The binder, an antibody Fv, covers a surface of helices, strands and loops on a type II toxin-antitoxin VapC family toxin from a Deltaproteobacteria bacterium.

Target: MDRRVTSRWLFDTSVYVAVLRDEAFAREFRPRYLRDIPHTHFSSVVAQELLAGARTPRHERQAGALYEPFERARRFVTPSHRVWKETGTLLAALARKQPRLRSKLARGFLNDVLIALSARGIGAAVVTRNGEDFRLIQQFRTFGLDVI

Starting design: VH: DVQLQESGPSLVKPSQTLSLTCSVTGDSISSSYWSWIRKFPGNRLEYMGYVSSSGIAYYNPSLKSRISITRDTSKNQYYLDLNSVTTEDTATYYCANSNLRYWGQGTLVTVSA VL: DIVLTQSPATLSVTPGNSVSLSCRASQSIGSNLHWYQQKSHESPRLLIKAASTRLSGIPSRFSGSGSGTDFTLSINSVETEDFGMYFCQQSFTLPFTFGGGTKLEIK

Structure prediction before any mutation:
């Protein structure tokens, strides 16, 4: 059997934000989304970021429309205890490499680590529009990354 | 346009440290990450590693602890150090940007006694 | 590491004819496969990114296709300036890896 003919996907927040806020991107991305949806999971971290960024009831409804189908389909991924522990280990290793980076880490980087390690745990590749943080994470843990 | 240029010695003796400089113009090295790649005789390419926009380096495990990639943002330069070289490290060395679109012209480094 | 296997190793072609170059990945990499041309004494030149996206300034006779594990670079009506080495490269996981190359030479 081929090792992996069809990939599993985990889209990060940057992809969904672009879908919601950039009509040209949303139109261009729609064929991929429809093709890949049976193999796509949704991160609880991503849902949290989308909801935290919602400034209006309309934004909140839009976020719900994205993630609620995955809740019903049981393709929602929440960081496990192991993922949280590995996140702590990774952040400590990064801080040892460059202590000044610790003070510059945004909450978004912590979430990127949780997303990447959750994807690794289910054999999924991360899809993102912002690859730099995920490339940094790849130094410490192997996972597939698709930067679009 | 981004331009990269390698510089350094073309001949290094076994067991010494191979040291190269990449000078970047047209972009700030603090805005992205920057790579080193080498091409062996026989046309085999090897990705060696990068230094990130935050100054953290990644190294290909195939090079173990022999490799160091550093930078000097004030000079807009980044560097390759490969220690304990052998004749098997003879290659053309390239610097390149993060998505490997822009490459330097390459510098041949020969490791010979 | 993800191994990229290119075939054939050498491809001899008369200018004006069309060719296809193969790259196979040891695991699925989606569309994270990039094609480079390298002529003698030059640095690699990125032709196609993300399996099928031709870079600006690259002639339309170059095209890329494939996803998953099997990828193809096609050159319609090869010109004399096209002879040289062609490499595929994956960006799906670290370390990035390259194929062994295909030498395109005049028949």
């Amino acid at each position: 059997m081929d090792r992996r003919v069809t990939s599993r996907w985990l889209f990060d927040t940057s992809v969904y934000v672009a879908v919601l806020r950039d009509e040209a991107f949303a139109r261009e991305f729609r064929p991929r989304y429809l093709r890949d949806i049976p193999h796509t999971h949704f991160s609880s971290v991503v849902a949290q970021e989308l909801l935290a960024g919602a400034r209006t009831p309309r934004h909140e409804r839009q976020a719900g429309a994205l993630y609620e189908p995955f809740e019903r389909a049981r393709r929602f991924v929440t960081p496990s205890h192991r993922v949280w522990k590995e996140t702590g280990t990774l952040l400590a290793a990064l801080a040892r490499k460059q202590p000044r980076l610790r003070s510059k880490l945004a909450r978004g980087f912590l979430n990127d680590v949780l997303i990447a390690l959750s994807a690794r745990g289910i054999g999924a590749a991360v899809v993102t529009r912002n690859g730099e943080d995920f490339r940094l994470i790849q130094q410490f843990r192997t996972f597939g990354l698709d930067v679009i | 346009d981004v331009q990269l240029q390698e510089s350094g010695p073309s001949l290094v003796k076994p067991s010494q440290t191979l040291s190269l400089t990449c000078s970047v113009t047209g972009d700030s090295i603090s805005s992205s990450y920057w790579s080193w790649i080498r091409k062996f005789p026989g046309n085999r390419l090897e990705y060696m590693g990068y230094v990130s926009s935050s100054g953290i380096a990644y190294y290909n495990p195939s090079l173990k602890s022999r490799i160091s990639i550093t930078r000097d943002t004030s000079k807009n330069q980044y560097y390759l150090d490969l220690n304990s070289v052998t004749t098997e490290d003879t290659a053309t060395y390239y610097c390149a940007n993060s998505n490997l679109r822009y490459w330097g012209q390459g510098t041949l480094v020969t490791v010979s006694a | 590491d993800i191994v990229l296997t290119q075939s054939p190793a050498t491809l001899s072609v008369t200018p004006g004819n069309s060719v296809s170059l193969s790259c196979r990945a040891s695991q699925s990499i989606g569309s994270n496969l990039h094609w480079y041309q390298q002529k003698s004494h030059e640095s690699p030149r990125l032709l196609i990114k993300a399996a099928s996206t031709r870079l600006s300034g690259i002639p339309s006779r170059f095209s890329g296709s494939g996803s998953g594990t099997d990828f193809t670079l096609s050159i319609n009506s090869v010109e004399t300036e096209d002879f040289g080495m062609y490499f595929c490269q994956q960006s799906f996981t670290l370390p990035f890896t390259f194929g062994g190359g295909t030498k395109l030479e005049i028949k």

Binder residues are marked VH or VL, and all others are the target's. Numbering runs sequentially along each chain, without an antibody scheme. Every complex here is a model, and every binding outcome a prediction drawn from it. Each mutant is built on and compared with the incumbent, the best design so far.

## Mutant 1

Q: VH Ile56 in CDR-H2 rests against Leu94, Gln98, Leu101 and Leu136, while VH Tyr33 grazes Arg135 and VL Thr93 grazes Gln138. What do VH Tyr33Phe/Ile56Met and VL Thr93Ser do?

A: They are predicted to destabilize the complex greatly. No reliable binding geometry emerges, so contacts cannot explain why.

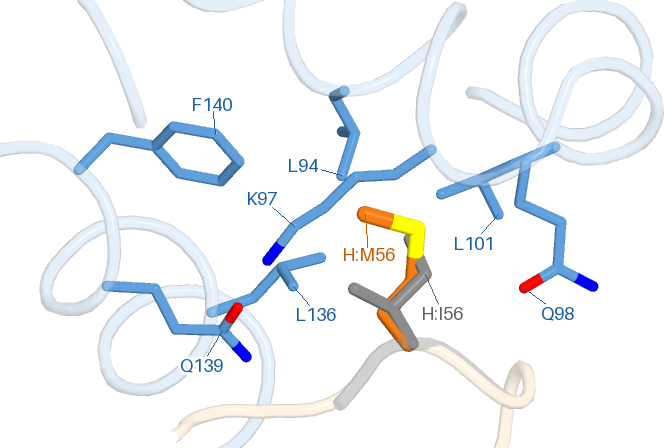
VH Ile56Met near Leu94, Leu101 and Leu136, with the old side chain gray, the new one orange and target residues blue. In every panel, a dashed line is a polar contact in that particular model; some don't hold up in repeat predictions, and the text doesn't count them.

## Mutant 2

Q: VL Phe92 in CDR-L3 lies against Ala125, Gly144 and Leu145, VL Ser28 hydrogen-bonds to Ser7, and VH Ala57 brushes Gln139. How do VH Ala57Asp and VL Ser28Thr/Phe92Ser fare?

A: Computed binding goes down sharply, and the placement becomes uncertain. Losing the aromatic ring may cost important nonpolar contact, though no mutation is tested alone.

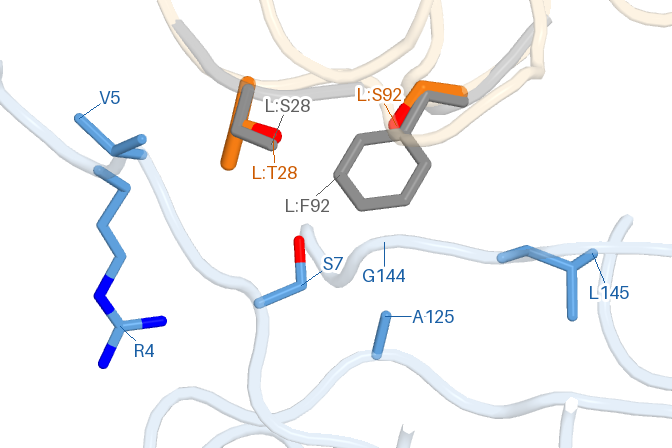
VL Ser28Thr/Phe92Ser near Ser7, Ala125 and Leu145.

## Mutant 3

Q: VL Thr53 in CDR-L2 has no lasting target contact, and VL Phe96 leans on Arg135. What follows from VL Thr53Trp/Phe96Leu?

A: The pair is predicted to strengthen binding and becomes the incumbent. VL Trp53 nestles against Glu28, Phe29, Arg32 and Ile148, while VL Leu96 retains the Arg135 contact. The binder shifts, and VH Tyr33 gains a hydrogen bond to Arg135. The broad indole ring probably helps by covering surface that threonine cannot reach.

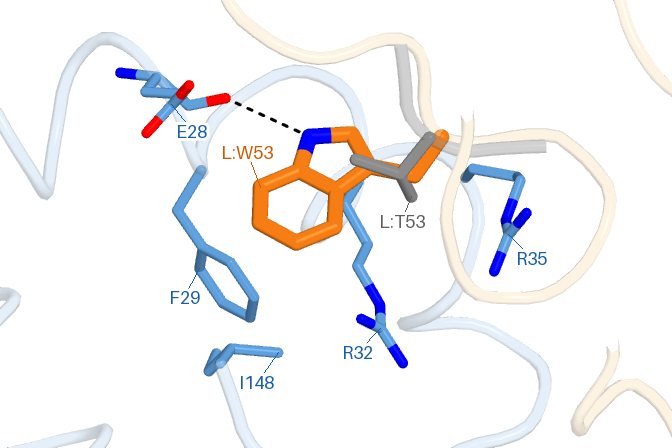
VL Thr53Trp beside Glu28, Phe29, Arg32 and Ile148.

## Mutant 4

Q: VH Tyr33 in CDR-H1 now contacts Gly131, Glu132 and Arg135, and VH Tyr58 meets Gln139. What happens when VH Tyr33Phe/Tyr58Phe removes both hydroxyls?

A: This is predicted to be very harmful, and the model finds no dependable fit. Phenylalanine cannot keep the side-chain hydrogen bond to Arg135, which may matter in this particular design.

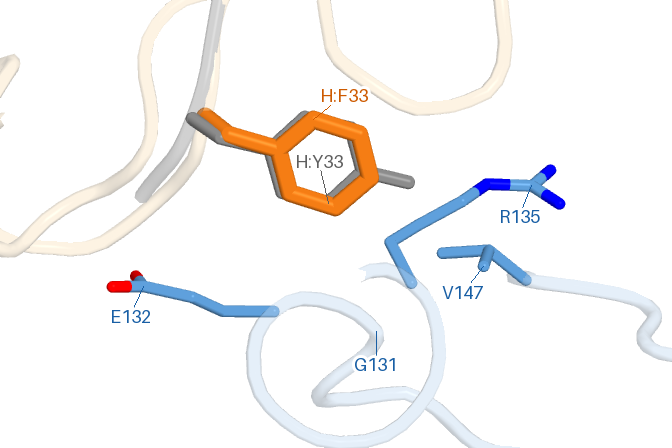
VH Tyr33Phe near Gly131, Glu132 and Arg135.

## Mutant 5

Q: VL Trp53 covers the Phe29 patch, VH Ser32 skims Glu132, and VL Ile29 has no regular partner. What about VH Ser32Thr and VL Ile29Val/Trp53Ile?

A: They are expected to reduce affinity greatly. None of the new residues holds a contact, the binder moves, and VH Arg101 loses its salt bridge to Glu28. Isoleucine is hydrophobic but seems too small to replace the indole.

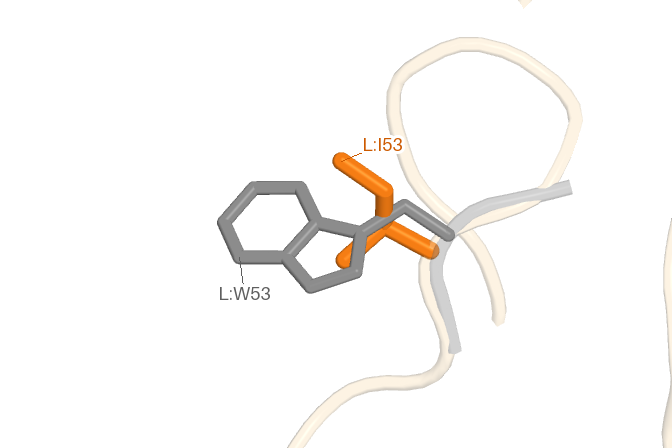
VL Trp53Ile, with no target residue near enough to draw.

## Mutant 6

Q: In CDR-L1, VL Ser31 touches Trp9 and VL Asn32 touches Gly144. VH Ser32 and VH Gly55 just reach Glu132 and Arg100, respectively. What comes of VH Ser32Thr/Gly55Thr and VL Ser31Arg/Asn32Thr?

A: Computed binding goes up, and all four carry forward. VL Arg31 spans Trp9 and His39, and VL Thr32 also meets Trp9, while the VH threonines add little direct contact. Arginine's long chain and flat tip suit aromatic neighbors, so the VL pair plausibly contributes most.

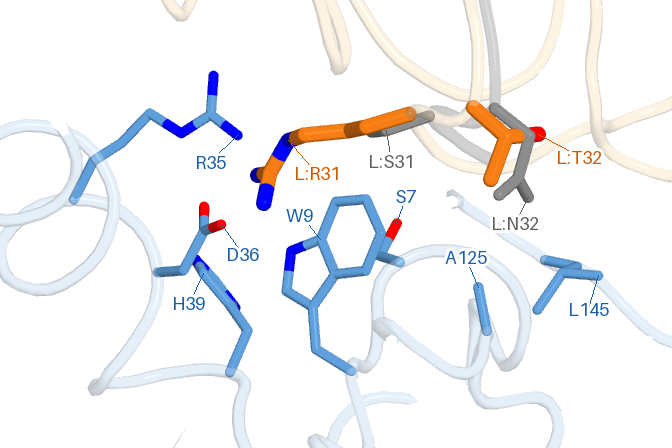
VL Ser31Arg/Asn32Thr near Trp9, Asp36 and His39.

## Mutant 7

Q: VH Tyr33 bonds to Arg135, VH Ile56 sits on Leu101 and Leu136, and VH Ala57 and VL Leu94 lightly touch Gln139. How do VH Tyr33Gly/Ile56Phe/Ala57Val and VL Leu94Asp compare?

A: The mutant is predicted to weaken binding substantially. VL Asp94 forms a salt bridge with Arg135 and VH Phe56 keeps both leucines, but VH Gly33 only grazes Glu132, and VH Tyr50 loses its hydrogen bond to Gln139. The new charge pair apparently cannot offset the lost ring and hydrogen bonds.

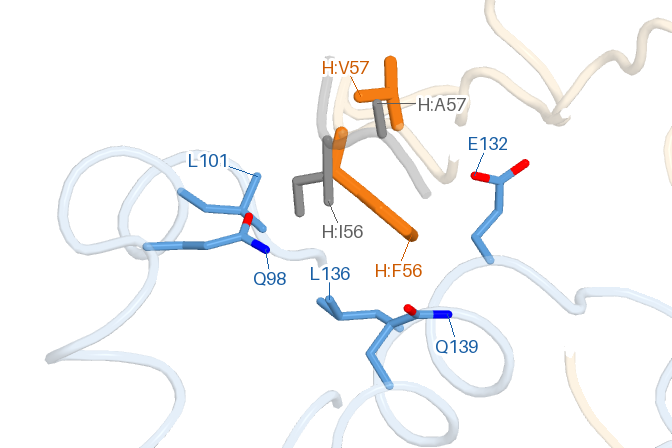
VH Ile56Phe/Ala57Val near Leu101, Leu136 and Gln139.

## Mutant 8

Q: VL Trp53 covers its patch and bonds to the Glu28 backbone. VH Ser98 brushes Val147, VL Thr93 brushes Gln138 and Thr142, and VL Ile29 lacks a partner. What do VH Ser98Asp and VL Ile29Val/Trp53Ile/Thr93Ile bring?

A: They are predicted to destabilize the complex severely, leaving no trustworthy arrangement. Losing tryptophan is again a suspect, although VL Ile29Val also recurs.

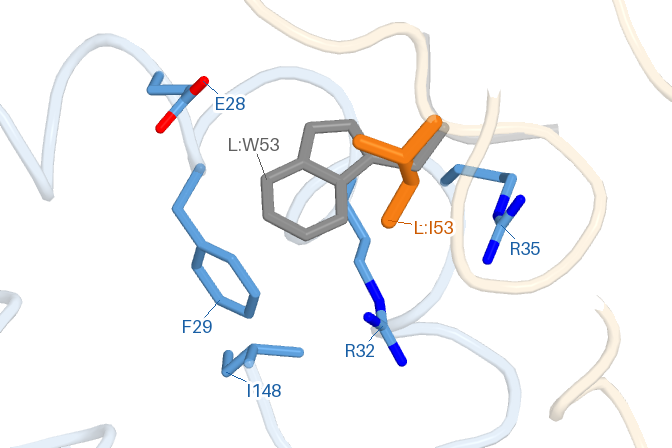
VL Trp53Ile near Glu28, Phe29 and Ile148.

## Mutant 9

Q: VH Ser52 lies against Glu132, and VL Gly30 skims Thr6. What is the effect of VH Ser52Gly and VL Gly30Thr?

A: The pair is predicted to be harmless but no real help, so the incumbent stays. VH Gly52 keeps faint contact with Glu132, and VL Thr30 grazes Ser7, Gly123 and Ala125. These light contacts probably carry little weight.

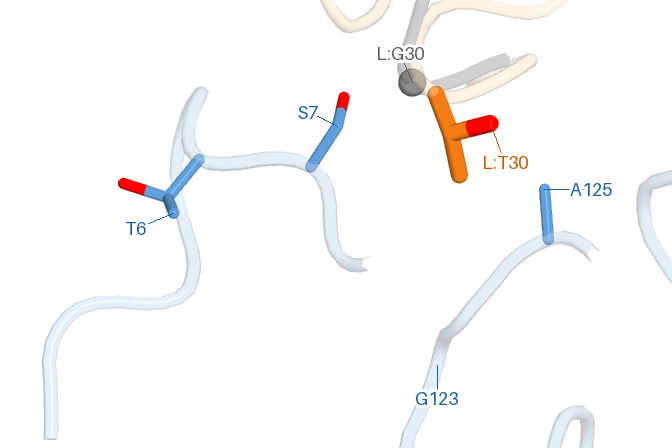
VL Gly30Thr near Ser7, Gly123 and Ala125.

## Mutant 10

Q: VH Tyr33 still bonds to Arg135, VH Tyr58 rests on Gln139, and VH Ala57 hardly reaches Gln139. How does VH Tyr33Phe/Ala57Tyr/Tyr58Phe fare?

A: It is expected to enhance affinity and becomes the incumbent. Both phenylalanines preserve the ring contacts, and the VH Tyr57 backbone hydrogen-bonds to Gln139. The VL Ser91 backbone gains bonds to Gln138 and Leu145, while several bonds to Glu132 disappear.

Mutant 4 has the same phenylalanines, so the hydroxyls seem dispensable in the right setting. The difference could come from VH Tyr57, the mutations inherited from mutant 6, or both.

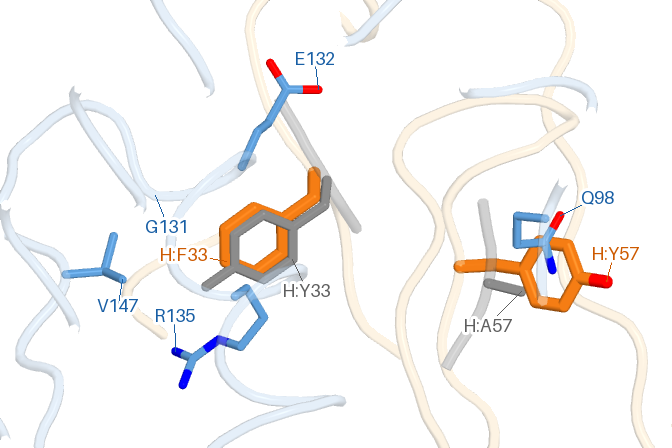
VH Tyr33Phe/Ala57Tyr near Gln98, Glu132 and Arg135.

## Mutant 11

Q: VH Phe33 contacts Gly131, Glu132 and Arg135, and VH Thr55 now meets Arg100 and Leu101. VL Trp53 holds its patch, and VL Thr93 skims Thr142. What results from VH Phe33Tyr/Thr55Gly and VL Trp53Ile/Thr93Leu?

A: Computed binding goes down. VL Leu93 gains Thr142 and Phe143, but VH Tyr33 keeps only Glu132, VH Gly55 makes only slight contact, and VL Ile53 makes none that lasts. The binder shifts, bringing VL Arg31 near the like-charged Arg35. Every mutant with VL Trp53Ile scores below its incumbent, suggesting that the indole anchors this side.

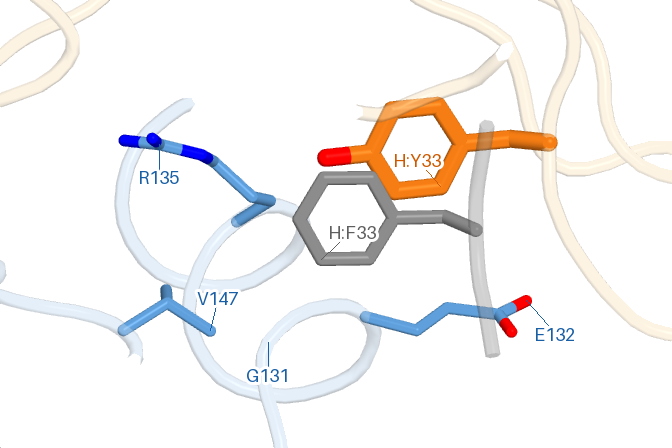
VH Phe33Tyr near Gly131, Glu132 and Arg135.

## Mutant 12

Q: Framework residue VL Lys49 forms a salt bridge with Asp146, and VL Leu96 touches Arg135. VH Ser52 bonds to Glu132, and VH Ser54 grazes Arg100. What do VH Ser52Arg/Ser54Asp and VL Lys49Val/Leu96Glu do?

A: They are predicted to weaken binding drastically, with no convincing docked structure. The new charges look complementary but may not fit, and valine cannot pair with Asp146.

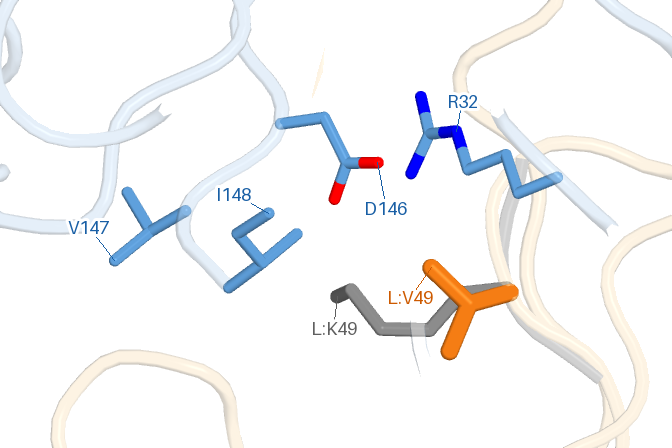
VL Lys49Val near Asp146, Val147 and Ile148.

## Mutant 13

Q: VH Tyr50 contacts Arg135 and bonds to Gln139, and VH Asn99 in CDR-H3 touches Val147 and Ile148. VL Arg31 now pairs with Asp36 and bonds to His39. How about VH Tyr50Asp/Asn99Asp and VL Arg31Tyr?

A: This set is predicted to be strongly harmful, and its position is unresolved. Likely costs include the lost salt bridge and a charge placed beside nonpolar residues.

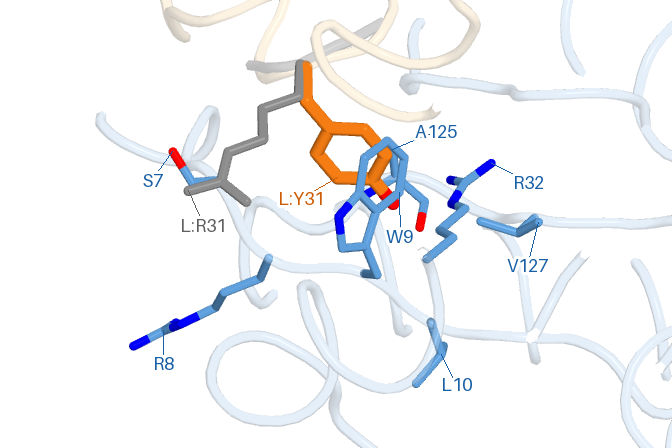
VL Arg31Tyr near Ser7, Trp9 and Arg32.

## Mutant 14

Q: VL Ser91 hydrogen-bonds to Gln138 and Leu145, VH Phe58 rests on Gln139, and VL Ile29 and VL Gly30 brush Val5. What follows from VH Phe58Glu and VL Ile29Leu/Gly30Lys/Ser91Asp?

A: Affinity is expected to fall steeply, and no credible complex emerges. Aspartate may be hard to accommodate against the Leu145 backbone, but any of the four could contribute.

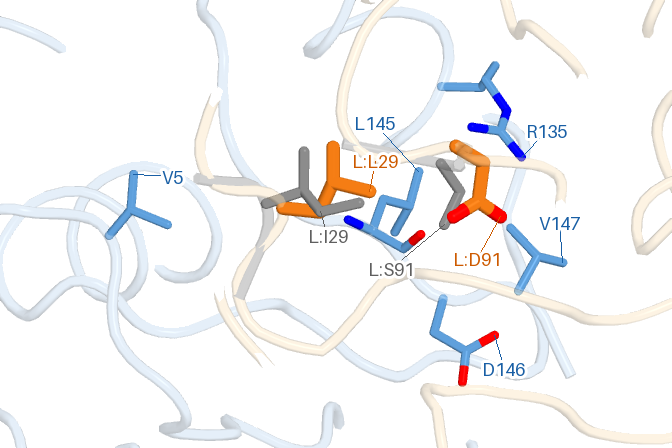
VL Ile29Leu/Ser91Asp near Val5, Leu145 and Asp146.

## What the target wants

The best design is mutant 10, which also carries the mutations of mutants 3 and 6. It is predicted to bind far more strongly than the start.

Final design: VH: DVQLQESGPSLVKPSQTLSLTCSVTGDSISSTFWSWIRKFPGNRLEYMGYVSSSTIYFYNPSLKSRISITRDTSKNQYYLDLNSVTTEDTATYYCANSNLRYWGQGTLVTVSA VL: DIVLTQSPATLSVTPGNSVSLSCRASQSIGRTLHWYQQKSHESPRLLIKAASWRLSGIPSRFSGSGSGTDFTLSINSVETEDFGMYFCQQSFTLPLTFGGGTKLEIK

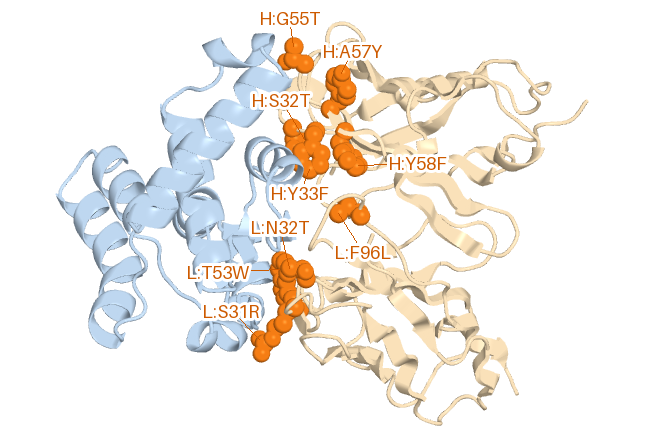
The whole final complex, with the target pale blue, the binder pale orange and side chains changed from the start as orange spheres.

The predictions favor a large aromatic at VL 53 over Phe29 and Ile148, with rings at VH 33 and VH 50 against Arg135, at VH 58 against Gln139, and at VL 92 near Gly144. Nonpolar VH Ile56 suits Leu101 and Leu136, while VH Tyr57 and the small VL Ser91 offer backbone hydrogen bonds. Positive side chains at VL 31, VL 49 and VH 101 meet Asp36, Asp146 and Glu28, respectively.

The predictions disfavor shrinking those rings, removing those positive charges, or adding acidic residues at the interface, even near Arg135. Because mutations come in groups, the role of each position remains an inference.